# Changes to an antibody Fv against a rubrerythrin domain

The target was a rubrerythrin diiron-binding domain-containing protein from Eubacteriales, possibly represented here by a single domain.

Target sequence: MELTNKERILLEDQLKSEYICINKYKAYSAQSVDPEIKYLFDLVAKQEEQHANTIKLLLQQGGFSPPKQQ

The binder was an antibody Fv, with heavy (HC) and light (LC) chains each numbered sequentially.

Starting sequences: VH: QVQLVQSGAEVKKPGASVKVSCKASGYTFTDSYMVWVRQAPGQGLEWMGDLNPSFNHGFYSENFKGRVTMTRDTSTSTVYMELSSLRSEDTAVYYCARFNVDKDTLDHWGQGTLVTVSS VL: DIQMTQSPSSLSASVGDRVTITCQASQDIDDDLSWYQQKPGKAPKLLIYYADNLEDGVPSRFSGSGSGQDYTLTISSLQPEDFATYYCLQTYLYPYTFGQGTKLEIK

The two are predicted to dock like this:
């Protein structure tokens, strides 16, 4: 399946957003004292990692190497 | 106002590498891809690839077979294009151009950098 | 890769003439076509985006038309400053591809 130029740009922009969210939720977990709240932030971070993996797969299927998390 | 200012002309020998810089101003540097286009003397325009400055991530034309690398420095709003294993047919003017995602165009161009490859 | 076939390769015309340059894509590019003017020793300058939209600051004698695979740049009344080479560019799919160029000479 080919991606249009616009689709590639939108997927890379969305991937940037996912990496930002992952880093924020991991930071929130590290700052939390309550173990249930830490667990919740870790869970949400893991869900965002799954979204990022889906976007990377779409880029790869379109013939683009996915950008790495910075 | 958008400006793209490129580094000066280069003279290289075959087998060397060249690194051309393109300093951007007048817009949010990470919001737009930077495209590199070259033009051999008396010839047309050839797309070389582009760089997503958000990730320091480039996608390159197969015509260069891995000889081209594009990078950026966000602190100076500068994009770099490096072409390795230079040949005489790489003699060209090299342009950077900003990709406008709303218009799907190269709406602003640098002044060009002449790279001469001669023995 | 999408091939862009631009014609004619060159032409000569007089001031005041209507000039037409065509660009044919090897597949439908969904109006993702732009036109550029390049004068000797200068960088290209954007004229037309998205097939038929005039870029700000470009004289109204320039216009674009077409869809699908076939696109046209028109200069309605040629001026001396229009001596240049004209290129089309498709940005629908990678790799981006330019037409071969049309050199316009003023008689």
């Amino acid at each position: 399946m080919e991606l249009t130029n616009k689709e590639r740009i939108l997927l890379e922009d969305q991937l940037k957003s996912e990496y930002i969210c992952i880093n924020k939720y991991k930071a929130y977990s590290a700052q939390s004292v309550d173990p249930e709240i830490k667990y919740l932030f870790d869970l949400v971070a893991k869900q965002e990692e799954q979204h990022a993996n889906t976007i990377k797969l779409l880029l790869q299927q379109g013939g683009f190497s996915p950008p790495k998390q910075q | 106002q958008v400006q793209l200012v490129q580094s000066g002309a280069e003279v290289k020998k075959p087998g060397a590498s060249v690194k051309v810089s393109c300093k951007a101003s007048g817009y949010t540097f990470t919001d737009s891809y930077m495209v590199w286009v070259r033009q051999a003397p008396g010839q047309g325009l050839e797309w070389m690839g582009d760089l997503n400055p958000s990730f320091n991530h480039g996608f390159y034309s197969e015509n260069f077979k891995g000889r081209v690398t594009m990078t950026r420095d966000t602190s100076t709003s500068t994009v770099y294009m490096e072409l390795s294993s230079l040949r005489s047919e790489d003699t060209a003017v090299y342009y950077c151009a900003r990709f406008n995602v709303d218009k799907d165009t190269l709406d602003h161009w640098g002044q060009g950098t002449l790279v001469t490859v001669s023995s | 890769d999408i091939q862009m076939t631009q014609s004619p390769s060159s032409l000569s015309a007089s001031v005041g003439d209507r000039v037409t340059i065509t660009c044919q894509a090897s597949q439908d590019i969904d109006d993702d076509l732009s036109w550029y003017q390049q004068k000797p020793g200068k960088a290209p300058k954007l004229l037309i985006y998205y097939a038929d939209n005039l870029e700000d600051g470009v004289p109204s004698r320039f216009s674009g038309s077409g869809s699908g695979q076939d696109y046209t740049l028109t200069i309605s009344s040629l001026q001396p400053e229009d001596f240049a080479t004209y290129y089309c560019l498709q940005t629908y799919l990678y790799p981006y591809t330019f037409g071969q160029g049309t050199k316009l000479e003023i008689k």

The site comprised a helical stretch of the target from Asn5 to Tyr19, flanked by loop residues Glu2 to Thr4 and Phe64 to Gln70. Nothing was measured: all structures and binding effects were computed. Each mutant was compared with the working design, the best sequence up to that point.

## HC aspartate 50 to leucine and phenylalanine 99 to tryptophan

These changes left the antibody a much weaker predicted binder, with no reliable pose. Asp50 in CDR-H2 had formed a salt bridge with target Arg8, and Phe99 in CDR-H3 had rested on target Ile9. Lost charge pairing, added bulk or both may have been responsible.

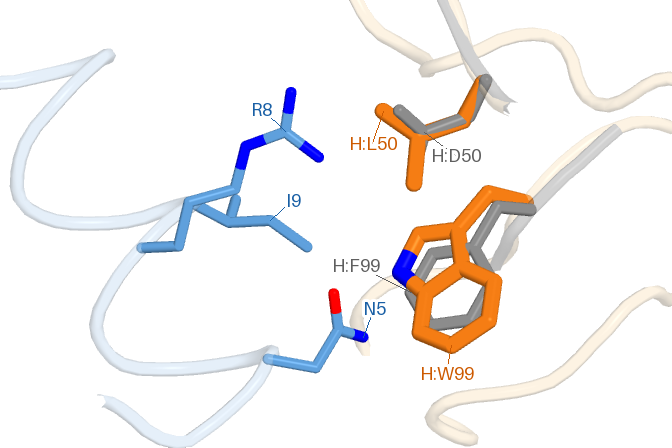
HC Leu50 and Trp99, overlaid on the earlier pose near target Arg8 and Ile9, with old side chains gray, new ones orange and target residues blue. Each close-up shows one of several predicted models, with close polar atoms joined by dashes; a bond that most other predictions lack is treated as absent in the text.

## HC phenylalanine 55 to valine

The Val55 sequence was predicted to bind far more loosely and could not be placed with confidence. The CDR-H2 phenylalanine had touched target Glu12, Leu15, Lys16, Tyr19 and Pro67, a span probably too wide for valine.

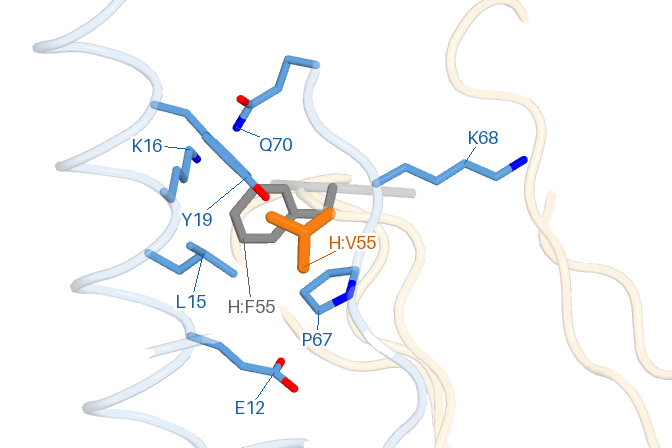
HC phenylalanine 55 to valine, with target Leu15, Lys16, Tyr19 and Pro67.

## HC histidine 57 to methionine

Computationally, this mutant bound very unfavorably compared with the working design, and its pose was uncertain. His57 in CDR-H2 had hydrogen-bonded to target Ser65, including its backbone, and lain against Pro67. Methionine offers neither a ring nor a hydrogen-bond donor, a plausible cause.

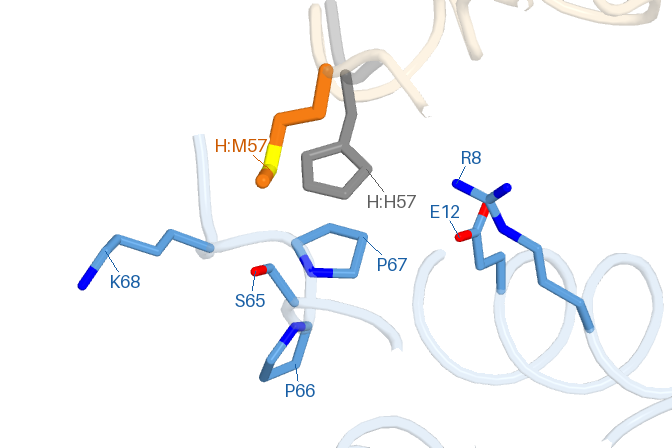
HC histidine 57 to methionine, with target Ser65 and Pro67.

## HC aspartate 104 to tyrosine and LC tyrosine 96 to arginine

This pair brought no appreciable change in predicted binding and was not kept. In CDR-H3, Tyr104 replaced a salt bridge to target Lys6 with packing, while Arg96 in CDR-L3 still hydrogen-bonded to target Asn5. HC Val101 lost its contacts with target Lys6 and Ile9.

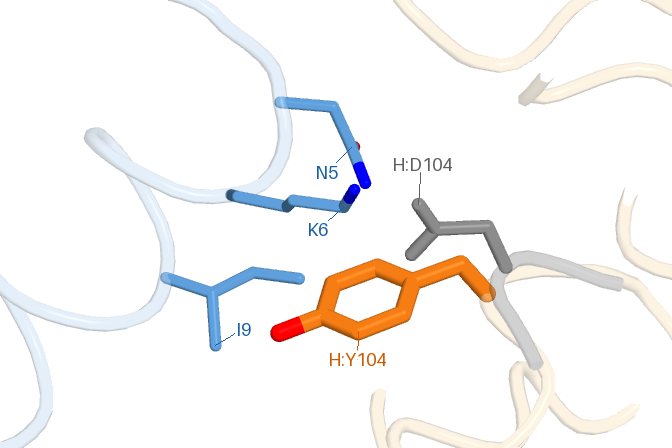
HC aspartate 104 to tyrosine, with target Asn5, Lys6 and Ile9.

## LC aspartate 32 to glutamate and tyrosine 96 to aspartate

The modelled effect on binding was favorable, and both changes were kept. Glu32 in CDR-L1 just reached target Lys6, where aspartate had made no steady contact. Asp96 gave up packing on target Asn5 but retained the hydrogen bond. LC Tyr50 gained a bond to Lys6, although two hydrogen bonds elsewhere disappeared. Acidic groups may suit this basic patch, but neither change was isolated.

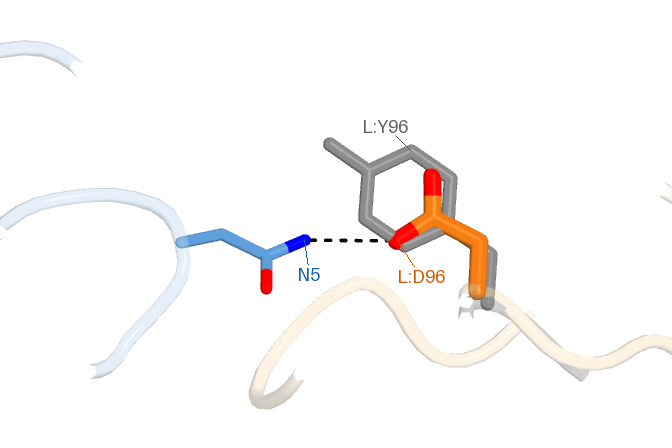
LC tyrosine 96 to aspartate, with target Asn5.

## HC tyrosine 33 to histidine, HC phenylalanine 59 to tryptophan and LC tyrosine 50 to aspartate

The prediction was sharply reduced binding, without a dependable pose. The original residues had engaged target Ile9 and Glu12 (Tyr33, CDR-H1), Phe64 (Phe59, CDR-H2) and Lys6 (Tyr50, CDR-L2). This mutant alone could not assign the loss to one change.

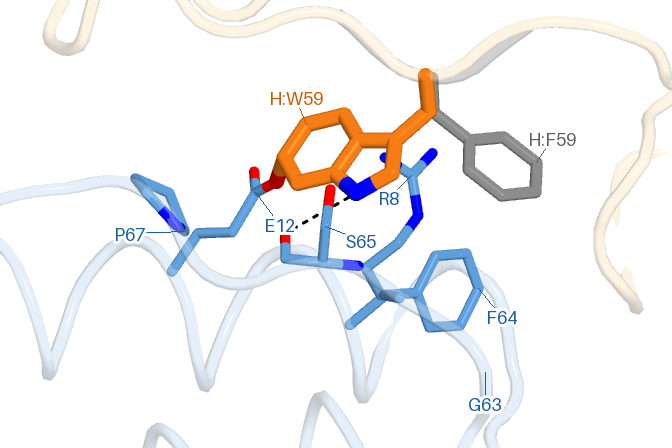
HC phenylalanine 59 to tryptophan, with target Arg8, Phe64 and Ser65.

## HC aspartate 104 to asparagine, LC leucine 93 to lysine and LC tyrosine 94 to tryptophan

These changes made a stronger predicted binder and all were carried forward. In CDR-L3, Leu93 had packed against target Glu2 and Thr4; lysine formed a salt bridge with Glu2 and contacted Leu3 and Thr4. Trp94 kept tyrosine's contact with target Phe64 but lost those with Asn5 and Arg8. Asn104 only grazed target Lys6, giving up the salt bridge. The new charge pair may have helped outweigh these losses.

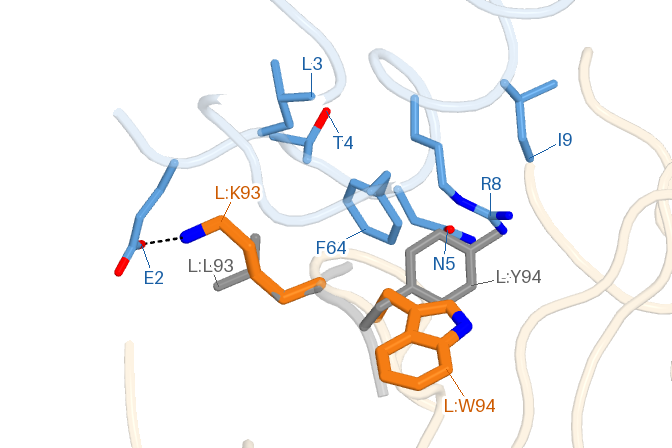
LC leucine 93 to lysine and tyrosine 94 to tryptophan, with target Glu2, Thr4 and Phe64.

## HC phenylalanine 59 to valine and LC tyrosine 92 to asparagine

This sequence was predicted to bind about as tightly as the working design and was set aside. Val59 still touched target Phe64 but no longer Ser65. Asn92 in CDR-L3 lost the packing on target Thr4 while preserving a backbone-to-backbone hydrogen bond with Asn5.

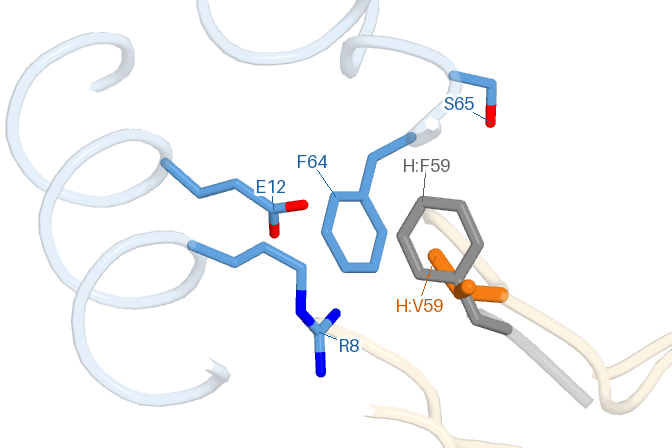
HC phenylalanine 59 to valine, with target Phe64 and Ser65.

## HC tyrosine 33 to phenylalanine and serine 54 to aspartate

Computationally, this mutant bound comparably to the working design and was not adopted. Phe33 stayed on target Ile9 but exchanged a hydrogen bond to Glu12 for packing. Asp54 in CDR-H2 turned a hydrogen bond with target Lys16 into a salt bridge, yet sat near the like-charged target Asp13. Gains and losses may have cancelled.

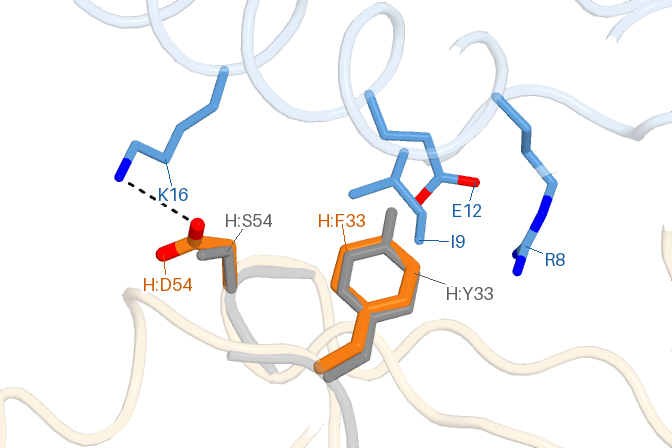
HC tyrosine 33 to phenylalanine and serine 54 to aspartate, with target Ile9, Glu12 and Lys16.

## LC tyrosine 92 to asparagine

Alone, this change gave a better predicted binder and entered the working design. The backbone bond to target Asn5 persisted and the Thr4 packing was lost, so the contacts did not explain the gain. The result suggested that HC Val59 had offset the benefit earlier.

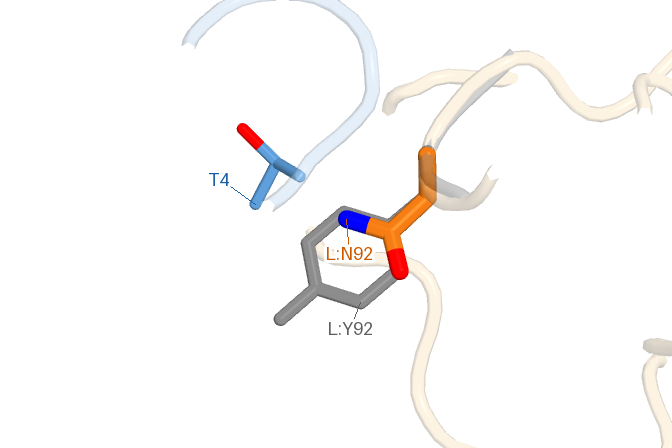
LC tyrosine 92 to asparagine, with target Thr4.

## HC phenylalanine 55 to valine in the updated design

The computed effect was strongly unfavorable, and Phe55 stayed. Valine touched target Lys16 and Pro67 but missed Tyr19, and neighboring HC Ser54 lost its hydrogen bond to Lys16. The larger ring appeared necessary to bridge the target's helix and loop.

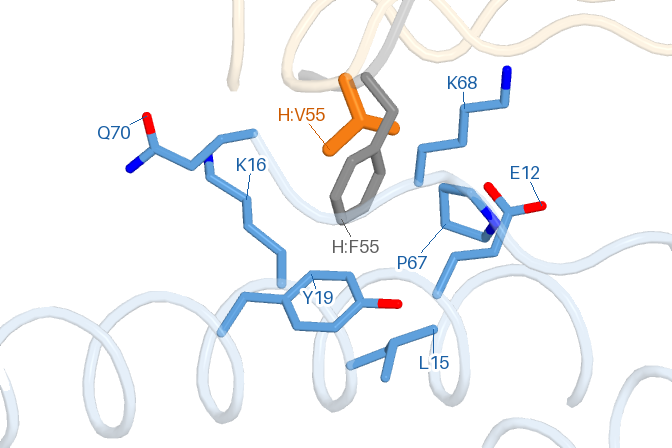
HC phenylalanine 55 to valine, with target Lys16, Tyr19 and Pro67.

## HC histidine 57 to tyrosine and LC aspartate 96 to glycine

The prediction for this pair was reduced binding, and it was dropped. Tyr57 preserved the bond to the target Ser65 backbone and the Pro67 contact, adding packing on Ser65. Gly96 lost the hydrogen bond to target Asn5, the more visible cost, though tyrosine may also have contributed.

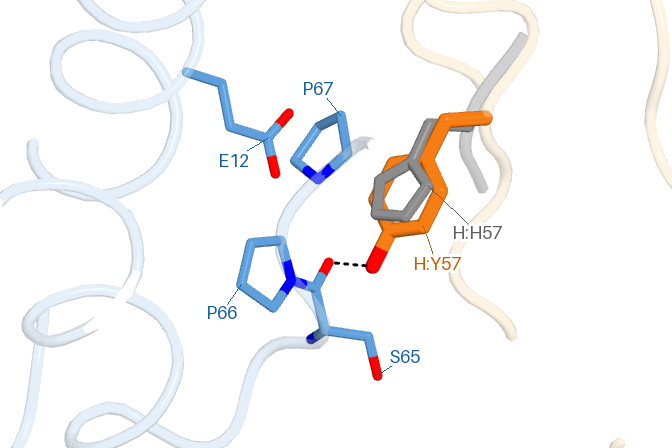
HC histidine 57 to tyrosine, with target Ser65 and Pro67.

## HC asparagine 52 to histidine and histidine 57 to tryptophan

These CDR-H2 changes left a far weaker predicted binder with no trustworthy pose. Asn52 had hydrogen-bonded to target Glu12, and His57 to the Ser65 backbone. Enlarging both may have crowded these polar contacts.

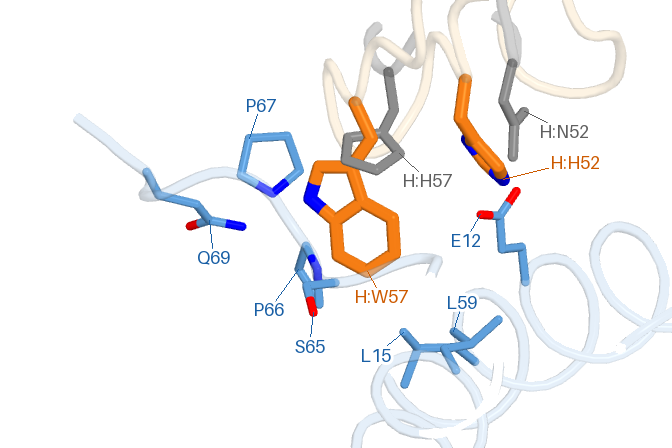
HC asparagine 52 to histidine and histidine 57 to tryptophan, with target Glu12, Ser65 and Pro67.

## LC asparagine 92 to leucine

The Leu92 sequence was expected to bind more loosely and was discarded. Leucine kept the backbone bond to target Asn5 and restored packing on Thr4. However, LC Lys93 lost packing on target Glu2 and Leu3, and HC Val101 its bond to Lys6. With the tyrosine result, this suggested that a small polar residue fitted best.

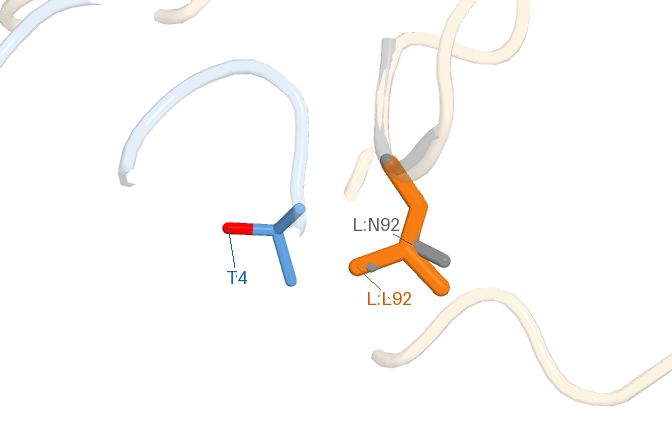
LC asparagine 92 to leucine, with target Thr4.

## LC lysine 93 to isoleucine

Computationally, this mutant bound less favorably than the working design, so lysine remained. Isoleucine still touched target Glu2 but lost the salt bridge and the Leu3 and Thr4 contacts, suggesting that lysine's charge and reach mattered.

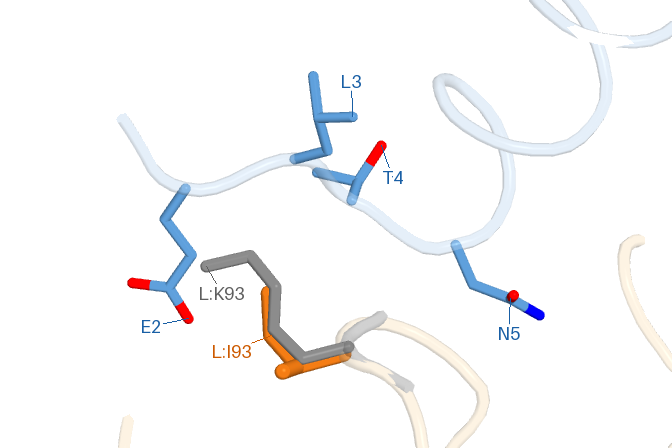
LC lysine 93 to isoleucine, with target Glu2, Leu3 and Thr4.

## HC serine 54 to threonine and LC tyrosine 50 to proline

Predicted binding was essentially unchanged, and neither change was kept. Thr54 packed on target Lys16 but lost hydrogen bonds to Lys16 and Gln70, and Pro50 lost the bond to target Lys6. New contacts of HC His57 with target Ser65 and HC Phe59 with target Arg8 may have compensated.

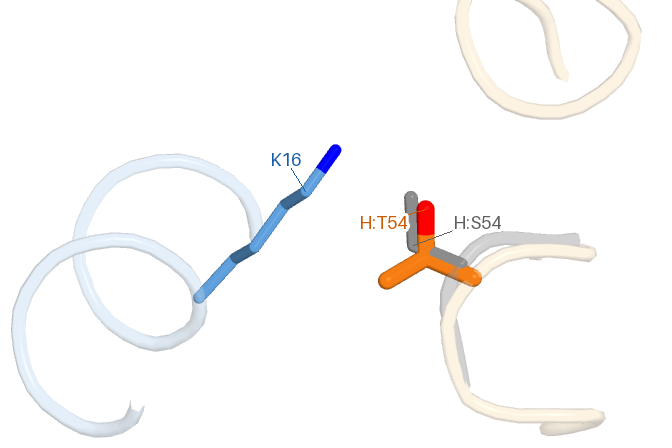
HC serine 54 to threonine, with target Lys16.

## HC tyrosine 33 to histidine

The modelled effect was favorable, and His33 was kept. Like tyrosine, it packed on target Ile9 and hydrogen-bonded to Glu12. The smaller ring perhaps allowed a closer fit, since HC His57, Phe59 and Val101 gained contacts with target Ser65, Arg8 and Leu10, respectively. The earlier loss with His33 therefore probably involved HC Trp59 or LC Asp50, although the background differed.

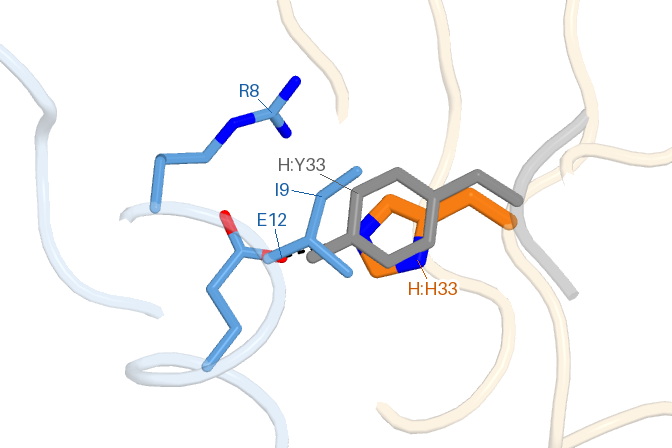
HC tyrosine 33 to histidine, with target Arg8, Ile9 and Glu12.

## The resulting design

The best design carried HC His33 and Asn104 with LC Glu32, Asn92, Lys93, Trp94 and Asp96. It was predicted to bind far better than the starting antibody, with a confidently modelled interface.

Final sequences: VH: QVQLVQSGAEVKKPGASVKVSCKASGYTFTDSHMVWVRQAPGQGLEWMGDLNPSFNHGFYSENFKGRVTMTRDTSTSTVYMELSSLRSEDTAVYYCARFNVDKNTLDHWGQGTLVTVSS VL: DIQMTQSPSSLSASVGDRVTITCQASQDIDDELSWYQQKPGKAPKLLIYYADNLEDGVPSRFSGSGSGQDYTLTISSLQPEDFATYYCLQTNKWPDTFGQGTKLEIK

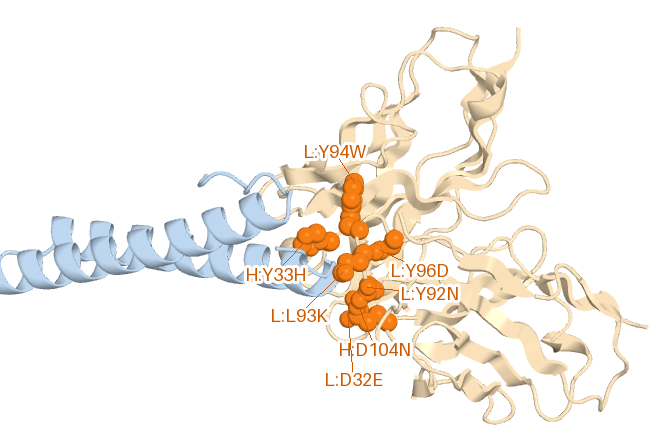
The final complex, with the target pale blue, the binder pale orange and changed side chains as orange spheres.

## What the target wanted

Along the target's helix, the predictions favored a large aromatic at HC 55 against Lys16, Tyr19 and Pro67, and a compact polar ring at HC 33 against Ile9 and Glu12. Histidine at HC 57 suited the target's Ser65 loop, and aromatics at HC 59 and LC 94 covered its Phe64. HC Asp50, Asn52 and Phe99 met target Arg8, Glu12 and Ile9 and were retained, though never varied singly.

At the target's N-terminus, the predictions favored lysine at LC 93 for Glu2, a small polar residue at LC 92, and a hydrogen-bonding side chain at LC 96 for Asn5. HC 54 and 104 appeared more tolerant. The changes to avoid were valine at HC 55, methionine at HC 57, hydrophobic residues at LC 92 or 93, and simultaneous enlargement of HC 52 and 57.